Substitutions in a nanobody designed against PTS subunit IIA

The target is the PTS lactose/cellobiose transporter subunit IIA from Bacilli.

Target sequence: MEDIEKKQQIAMQIILNAGDARNFAMQALDQIAEHDFAQAESLLKQAKEKITLAHNAQTDEIQAEAAGETAIYSLLFNHAQDTLMTVISEINLTEKMIKIVSSLVPKN

Starting nanobody, numbered sequentially rather than by an antibody scheme: QLQLVESGGGLVQAGGSMRLSCAASRNIDFIDMGWHRQAPGKQRELVAKILADKITYADSVKGRFTISRDNTKNTVYLQMNSLKVEDTAVYYCAAYDFFSGEYYWGQGTQVTVSS

Predicted complex (target, then binder):
């Protein structure tokens, strides 16, 4: 039987790492506004590293279910997955913003 | 779009070793990379996967197979030791880009283990 407390701890791990990723992505947007595209890309790399940690925690739950463990419904885990997906979308949009804004700024 | 090309398959005697390689057409730093296999008449199954420091193996290959990656070459490896006839299958490299939600597959490489 899957331990609901362990699943809730994993969900919090996902939420915290996704939150860190969101903070990096928002800082990248601030750097885009200042036309510091190199720093924006560096911050997005850090955001992606945090998302990778969050994704890997979710993968543990998927592998346990595939190995025959009964999945337990958790509203917090559902919220964690939603948070992860929204931050992934924010990172994808921020990456596109680098391309869009940099194409509008004259190059030397 | 991500292209995957496997190499290194072939014929090997039971108890032997073989190393498979999968070359990716672009950077794989944040890509969930893995190996799957499909024996004749069976469903494709996960063998191993790797993302950053997280590695996962199927129970049937634990202790015998080792997955690794070299991000500077955009390449993933599968070292297969102590091979058994049951390991005979087509081995596919797989990539999951969780930022796009897309899966990519190689064409596969045959591994045949003879007794």
């Amino acid at each position: 039987m899957e331990d609901i407390e362990k699943k809730q701890q994993i969900a919090m791990q996902i939420i915290l790492n996704a939150g860190d990723a969101r903070n990096f992505a928002m800082q990248a947007l601030d750097q885009i506004a200042e036309h510091d595209f190199a720093q924006a890309e560096s911050l997005l790399k850090q955001a992606k590293e945090k998302i990778t940690l969050a994704h890997n925690a979710q993968t543990d739950e998927i592998q346990a279910e595939a190995a025959g463990e009964t999945a337990i419904y958790s509203l917090l885990f559902n919220h964690a997955q939603d948070t992860l997906m929204t931050v992934i979308s924010e990172i994808n949009l921020t990456e596109k913003m680098i391309k869009i804004v940099s194409s509008l700024v004259p190059k030397n | 779009q991500l292209q995957l090309v496997e190499s290194g398959g072939g014929l090997v005697q039971a108890g032997g070793s073989m190393r498979l390689s999968c070359a990716a057409s672009r950077n794989i730093d944040f890509i969930d990379m893995g190996w799957h296999r499909q024996a004749p008449g069976k469903q494709r199954e996960l063998v191993a996967k790797i993302l950053a420091d997280k590695i996962t193996y199927a129970d049937s290959v634990k202790g015998r197979f080792t997955i690794s990656r070299d991000n500077t070459k955009n390449t993933v490896y599968l070292q297969m030791n102590s091979l058994k006839v049951e390991d005979t299958a087509v081995y596919y490299c797989a990539a999951y880009d969780f930022f796009s939600g897309e899966y990519y597959w190689g064409q596969g490489t045959q591994v045949t283990v003879s007794s």

All structures and binding effects described here, however plausible, are computed rather than measured.

1. In the L51R variant, the predicted interaction with the target is greatly weakened. Binder Leu51, in CDR2, rests against target Thr52, His55 and Asn56, and its backbone hydrogen-bonds to that asparagine. Arginine yields no reliable bound structure, perhaps because a long, charged side chain fits poorly where a compact nonpolar one sat. The starting nanobody remains the working design.

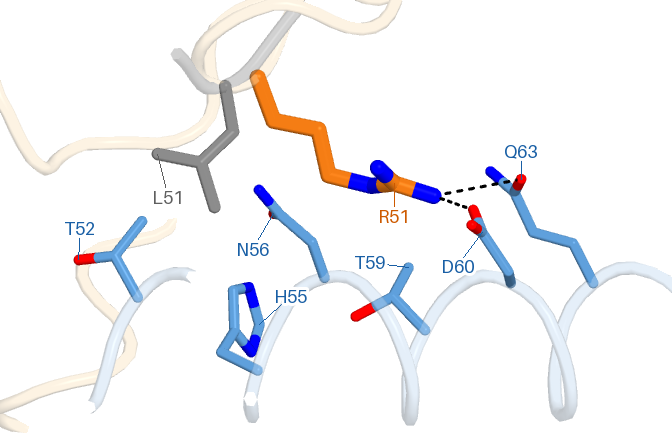
L51R near target Thr52, His55 and Asn56, with the old side chain gray, the new one orange and target residues blue. These views use one predicted model apiece and draw its polar contacts as dashes; the text goes by what most predictions agree on, which may be fewer bonds.

2. With F30W, the binder is predicted to be far looser than the working design. Its Phe30, in CDR1, lies against target Lys45, Lys48 and Glu49, whose side chains offer nonpolar stems beneath their charged tips. The variant cannot be placed with confidence; the larger ring may be awkward to accommodate.

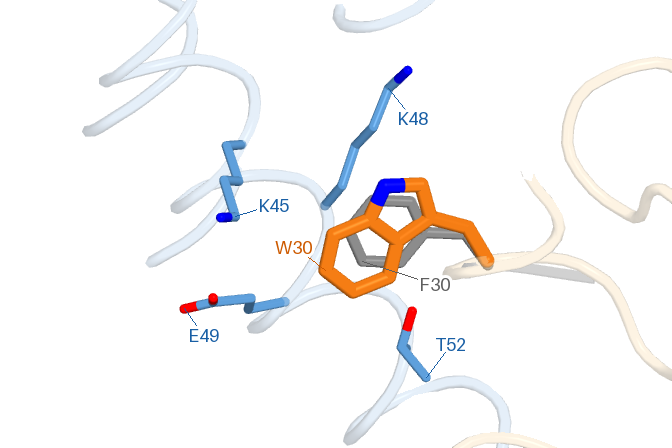
F30W beside target Lys45, Lys48, Glu49 and Thr52.

3. F30E/F98N is expected to be highly detrimental to binding relative to the working design. It removes both the binder's Phe30 ring and its CDR3 Phe98 ring, which meets target Ile51, Thr52 and His55. No dependable complex emerges. Lost nonpolar packing is a plausible cause, though the two effects cannot be separated.

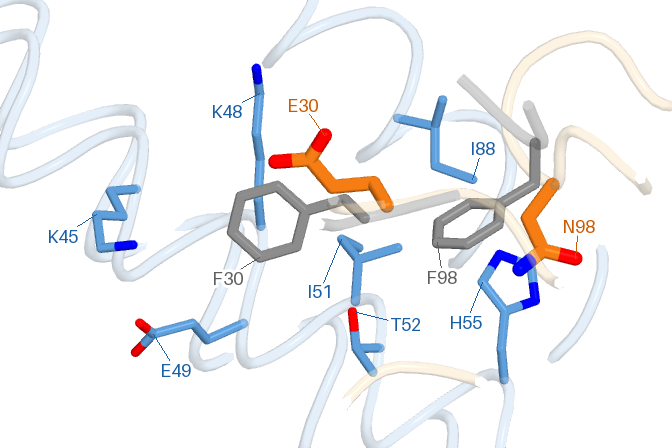
F30E/F98N with target Lys45, Lys48, Glu49, Ile51, Thr52 and His55.

4. It would seem that K54Y leaves predicted affinity lower. Binder Lys54, in CDR2, touches target Asn56 and forms a salt bridge with target Asp60. Tyrosine keeps the asparagine contact but has no positive charge for the aspartate, and the binder shifts on the target. The charge pair therefore appears useful.

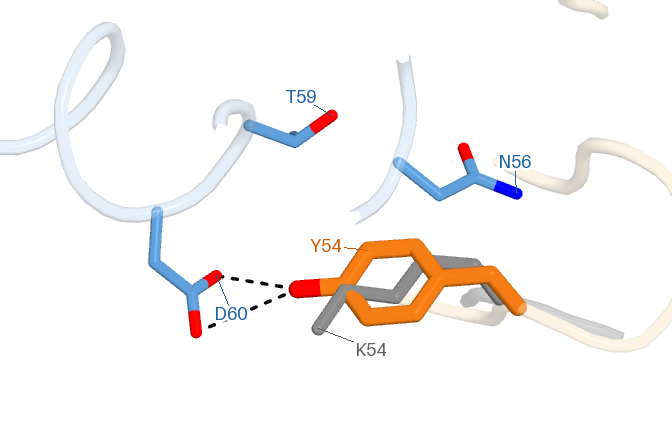
K54Y beside target Asn56, Thr59 and Asp60.

5. Following F98Y, the binder is expected to hold the target less tightly. Tyrosine keeps the contacts with target Ile51, Thr52 and His55 and adds a hydrogen bond to Thr52. The contacts alone do not explain the decline, though the bond may fail to repay the cost of stripping water from the hydroxyl.

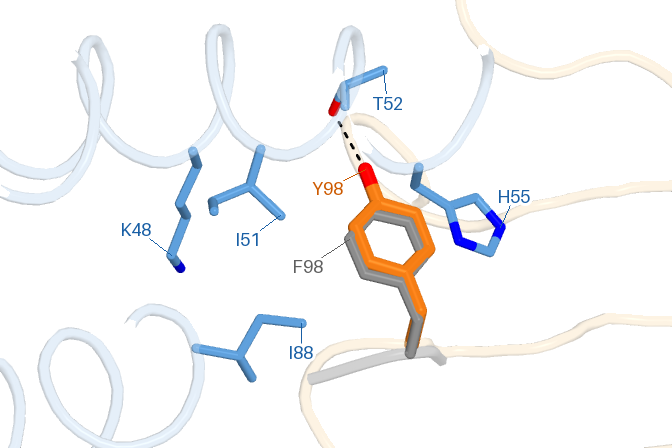
F98Y among target Ile51, Thr52, His55 and Ile88.

6. In the K49H/F98E variant, the modelled interaction is much weaker. Binder Lys49 only grazes target Thr59, whereas binder Phe98 packs against the helix around target Ile51. The variant has no trustworthy placement. A carboxylate at that partly nonpolar site could be costly, but a share for K49H cannot be excluded.

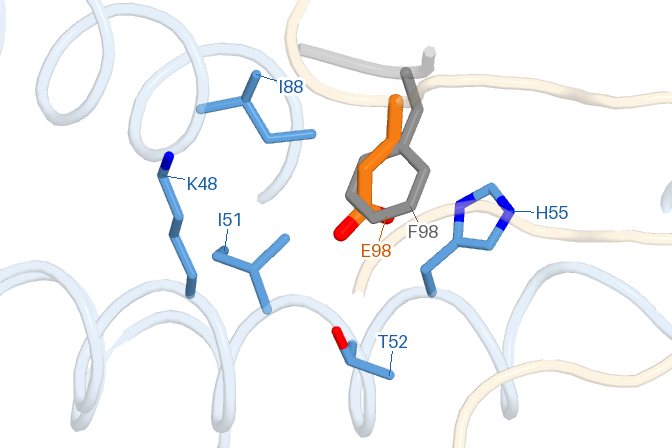
F98E among target Lys48, Ile51, Thr52, His55 and Ile88.

7. F30D gives a binder computed to be far looser than the working design. Aspartate might seem a good partner for target Lys45 and Lys48, yet no convincing complex results. The binder's Phe30 probably supplies a broad packing surface that a short acid cannot replace.

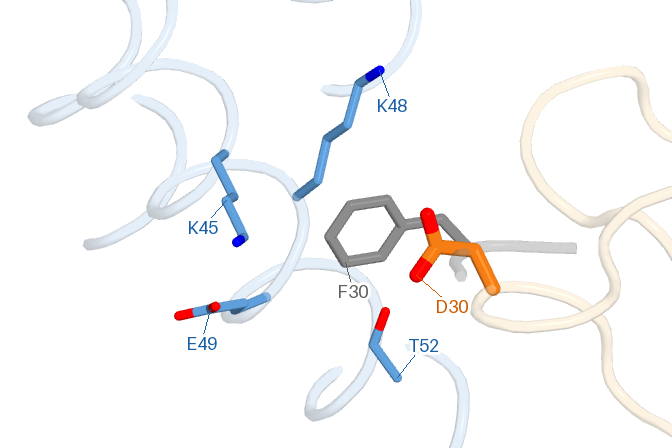
F30D beside target Lys45, Lys48 and Glu49.

8. T56N is predicted to benefit binding. Binder Thr56, in CDR2, packs against and hydrogen-bonds to target Gln63. Asparagine keeps both interactions and adds a hydrogen bond to target Asp60, plausibly because its amide can donate and accept at once. Elsewhere, target Ile88 trades binder Phe99 for Phe98, and binder Leu51 loses contact with target His55. T56N enters the working design.

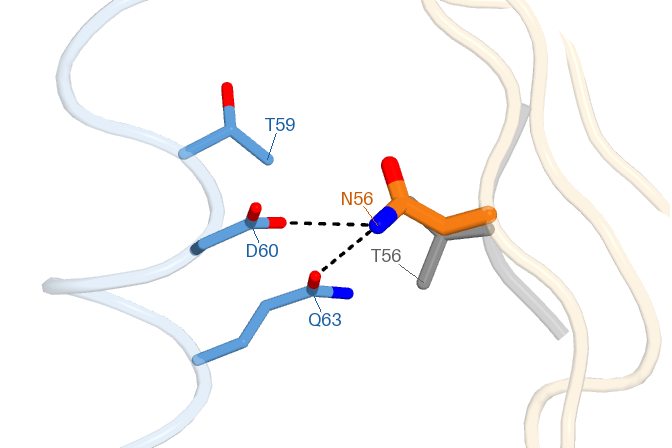
T56N beside target Thr59, Asp60 and Gln63.

9. F30W/F99I appears to leave computed affinity lower. Binder Trp30 retains target Lys48 and Glu49 but loses Lys45. Binder Ile99, in CDR3, still touches target Lys48 and Ile91, but loses Ile51 and merely packs against Asn92, where Phe99 made a backbone hydrogen bond. The binder's Asn56 also loses its bond to target Asp60, while its Leu51 regains target His55. Either substitution could be responsible, and the contacts do not explain why the setback is milder than with F30W alone.

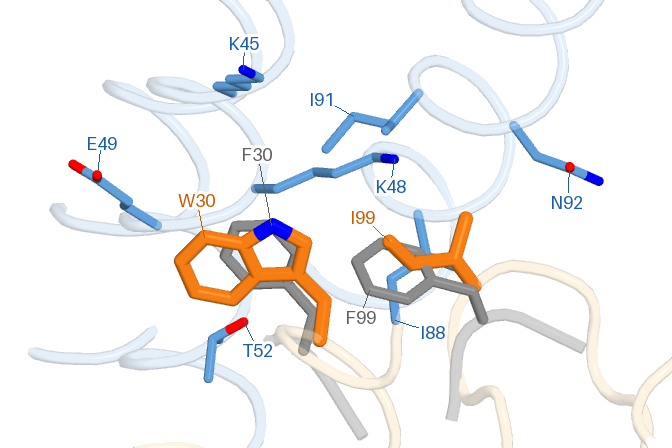
F30W/F99I with target Lys45, Lys48, Glu49, Ile91 and Asn92.

10. Following D32E, the binder is predicted to grip the target more tightly. Both aspartate and glutamate at this CDR1 position only brush target His55, so the contacts offer no clear explanation. The substitution keeps the charge while extending its reach, and it joins T56N in the working design.

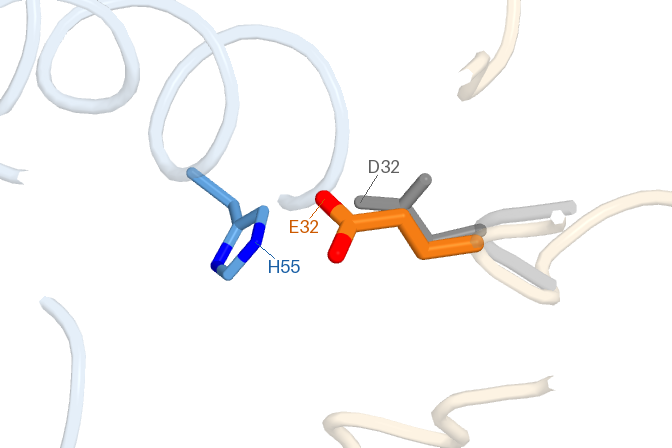
D32E beside target His55.

11. In the F99R variant, the computed interaction is sharply weakened. Binder Phe99 nestles against target Lys48, Ile51, Ile91 and, through a backbone hydrogen bond, Asn92. With arginine, the binding arrangement becomes uncertain. A positive charge probably sits badly among isoleucines and beside a lysine.

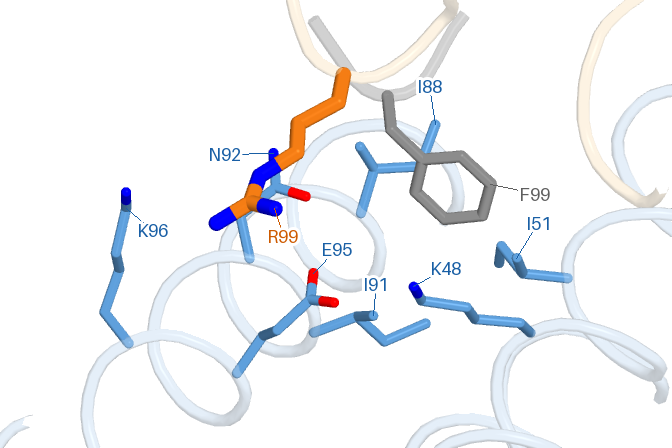
F99R, laid onto the earlier design's pose, near target Lys48, Ile51, Ile88, Ile91 and Asn92.

12. With F99E, the binder is modelled as much looser than the working design. Glutamate could in principle pair with target Lys48, but it too gives no reliable complex. That both charges fare so poorly suggests that the target's isoleucine patch needs a nonpolar partner.

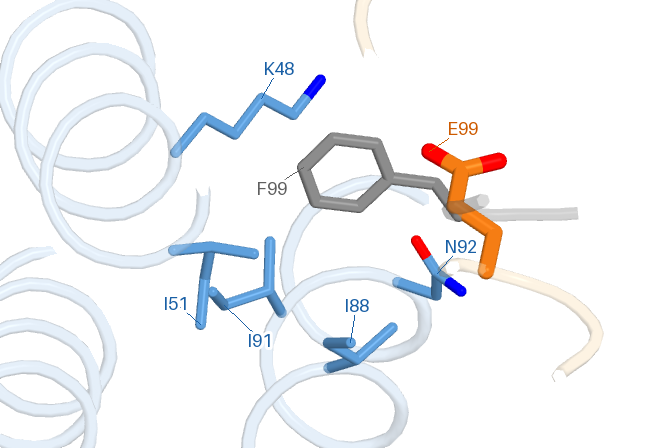
F99E among target Lys48, Ile51, Ile88, Ile91 and Asn92.

13. N56Q is expected to be roughly neutral for binding. Binder Asn56 hydrogen-bonds to target Asp60 and Gln63, while the longer glutamine only skims those residues and Thr59. The similar outcome cautions against crediting the earlier T56N gain wholly to hydrogen bonds. The working design keeps asparagine.

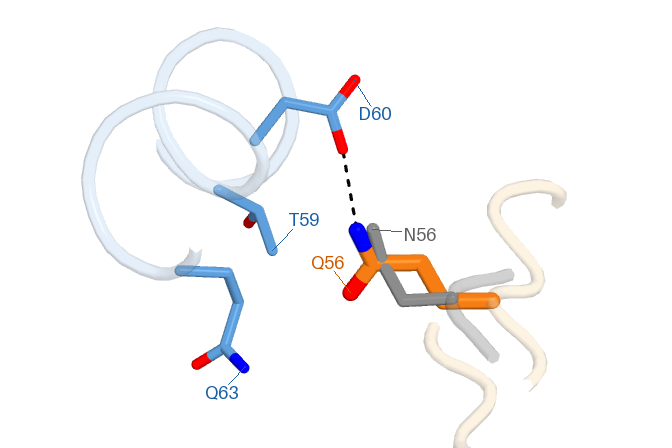
Binder N56Q beside target Thr59, Asp60 and Gln63.

14. It would seem that F30L/L51T leaves predicted affinity far lower. Leucine replaces the flat ring against target Lys45, Lys48 and Glu49, and threonine offers less nonpolar surface to target Thr52, His55 and Asn56. No bound orientation is well supported. Reduced packing at either site, or both, could account for this.

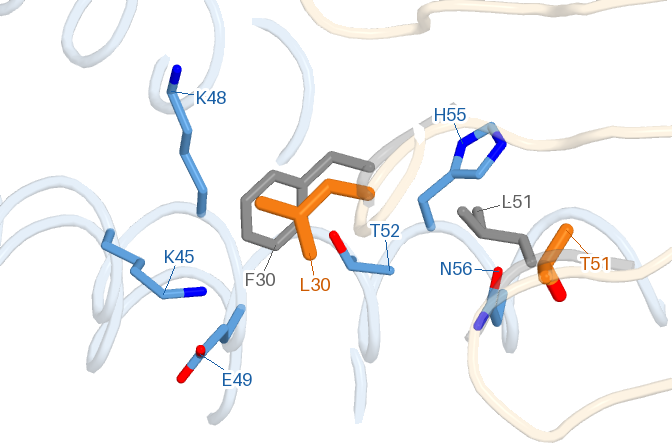
F30L/L51T with target Lys45, Lys48, Glu49, Thr52, His55 and Asn56.

15. Following D29E/F98I, the binder is expected to bind more tightly. Its Asp29, in CDR1, has no lasting target contact, whereas Glu29 reaches a salt bridge with target Lys45, albeit near the like-charged target Glu49. Binder Ile98 keeps target His55 but gives up Ile51, Thr52 and Ile88. Meanwhile, binder Glu32 gains a hydrogen bond to target His55, and binder Phe99 regains target Ile88. The smaller residue at 98 may let its neighbours settle, but neither substitution can be credited alone. Both are carried into the working design.

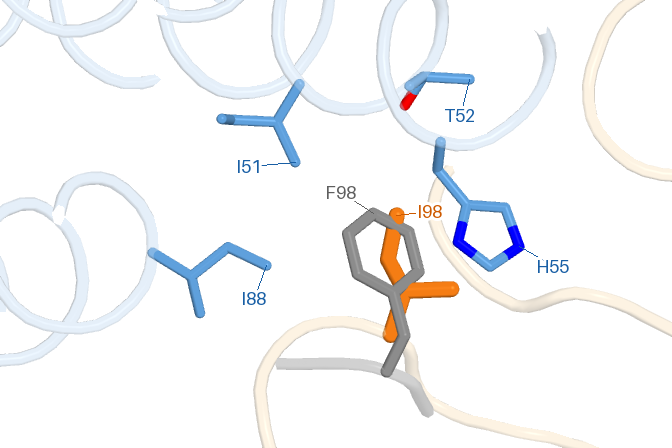
F98I among target Ile51, Thr52, His55 and Ile88.

16. In the E29A/Y96S variant, the predicted interaction is weakened. Alanine removes the salt bridge to target Lys45 along with the possible repulsion from target Glu49. Serine removes the light touch of binder Tyr96, in CDR3, on target His55. The result fits a useful salt bridge, although losing the tyrosine may also matter.

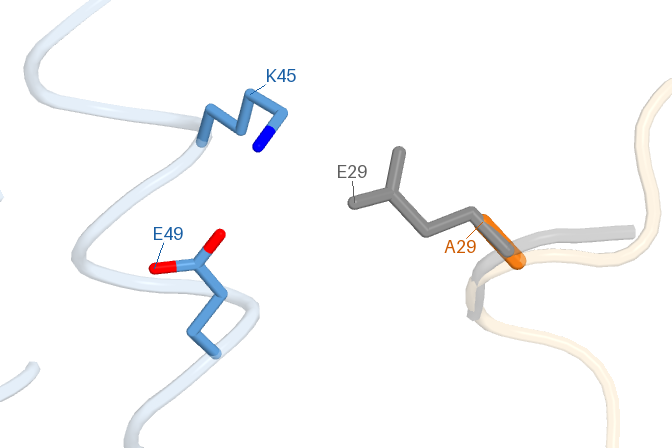
E29A beside target Lys45 and Glu49.

17. F30D/L51G gives a binder predicted to be far looser than the working design. It strips away the ring facing target Lys45, Lys48 and Glu49 and the leucine facing target Thr52, His55 and Asn56, leaving no credible bound structure. F30D was already very damaging alone, so the contribution of glycine is unknown.

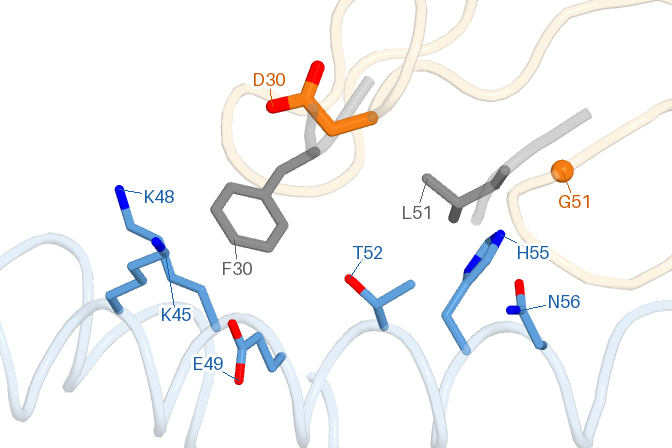
F30D/L51G with target Lys45, Lys48, Glu49, Thr52, His55 and Asn56.

18. E32Y appears to leave modelled affinity much lower. Like binder Glu32, tyrosine hydrogen-bonds to target His55; it also packs against that residue and bonds to target Asn56 and Thr59. However, binder Leu51 loses target His55, and binder Asn56 loses its bond to target Asp60. The bulky ring may displace its neighbours, or the lost charge may matter, but the contacts do not fully explain so large a drop.

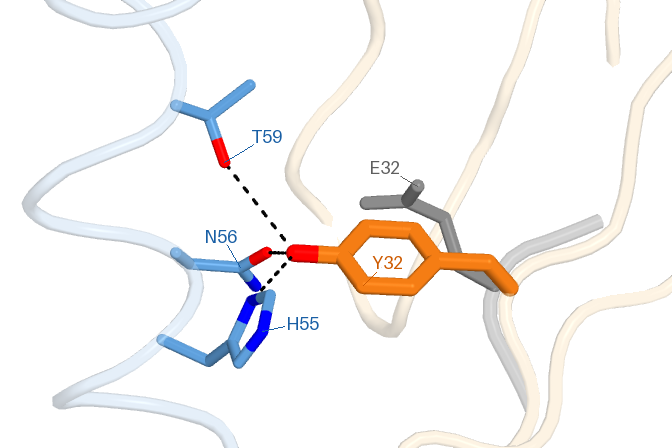
E32Y beside target His55, Asn56 and Thr59.

The best design overall carries D29E/D32E/T56N/F98I. It is predicted to bind far better than the starting nanobody, and its interface is modelled with confidence.

Final sequence: QLQLVESGGGLVQAGGSMRLSCAASRNIEFIEMGWHRQAPGKQRELVAKILADKINYADSVKGRFTISRDNTKNTVYLQMNSLKVEDTAVYYCAAYDIFSGEYYWGQGTQVTVSS

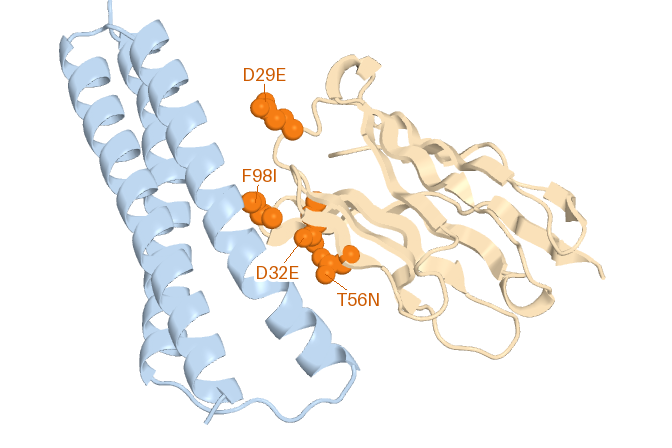
The whole final complex, with the target pale blue, the binder pale orange and the side chains that differ from the start as orange spheres.

On this helical surface, the predictions favor nonpolar anchors at binder positions 30, 51 and 99. Phe30 lies along target Lys45, Lys48 and Glu49; Leu51 covers target Thr52, His55 and Asn56; and Phe99 meets target Lys48, Ile51, Ile88 and Ile91. The backbones of Leu51 and Phe99 also hydrogen-bond to target Asn56 and Asn92, respectively. Binder position 98 seems to prefer a nonpolar side chain too, though it need not be aromatic, since isoleucine serves alongside Glu29.

Around these anchors, the predictions favor polar binder residues with suitable reach: Glu29 toward target Lys45, Glu32 toward target His55, Lys54 toward target Asp60, and an amide at position 56 near target Asp60 and Gln63. Support for Glu29 comes only from paired substitutions.

The predictions argue against charges at the anchors, even beside a target lysine, and against tryptophan at binder position 30 or tyrosine at 32, 54 or 98. An added hydrogen bond is not enough reason to keep a substitution, since both F98Y and E32Y gain hydrogen bonding while lowering predicted affinity.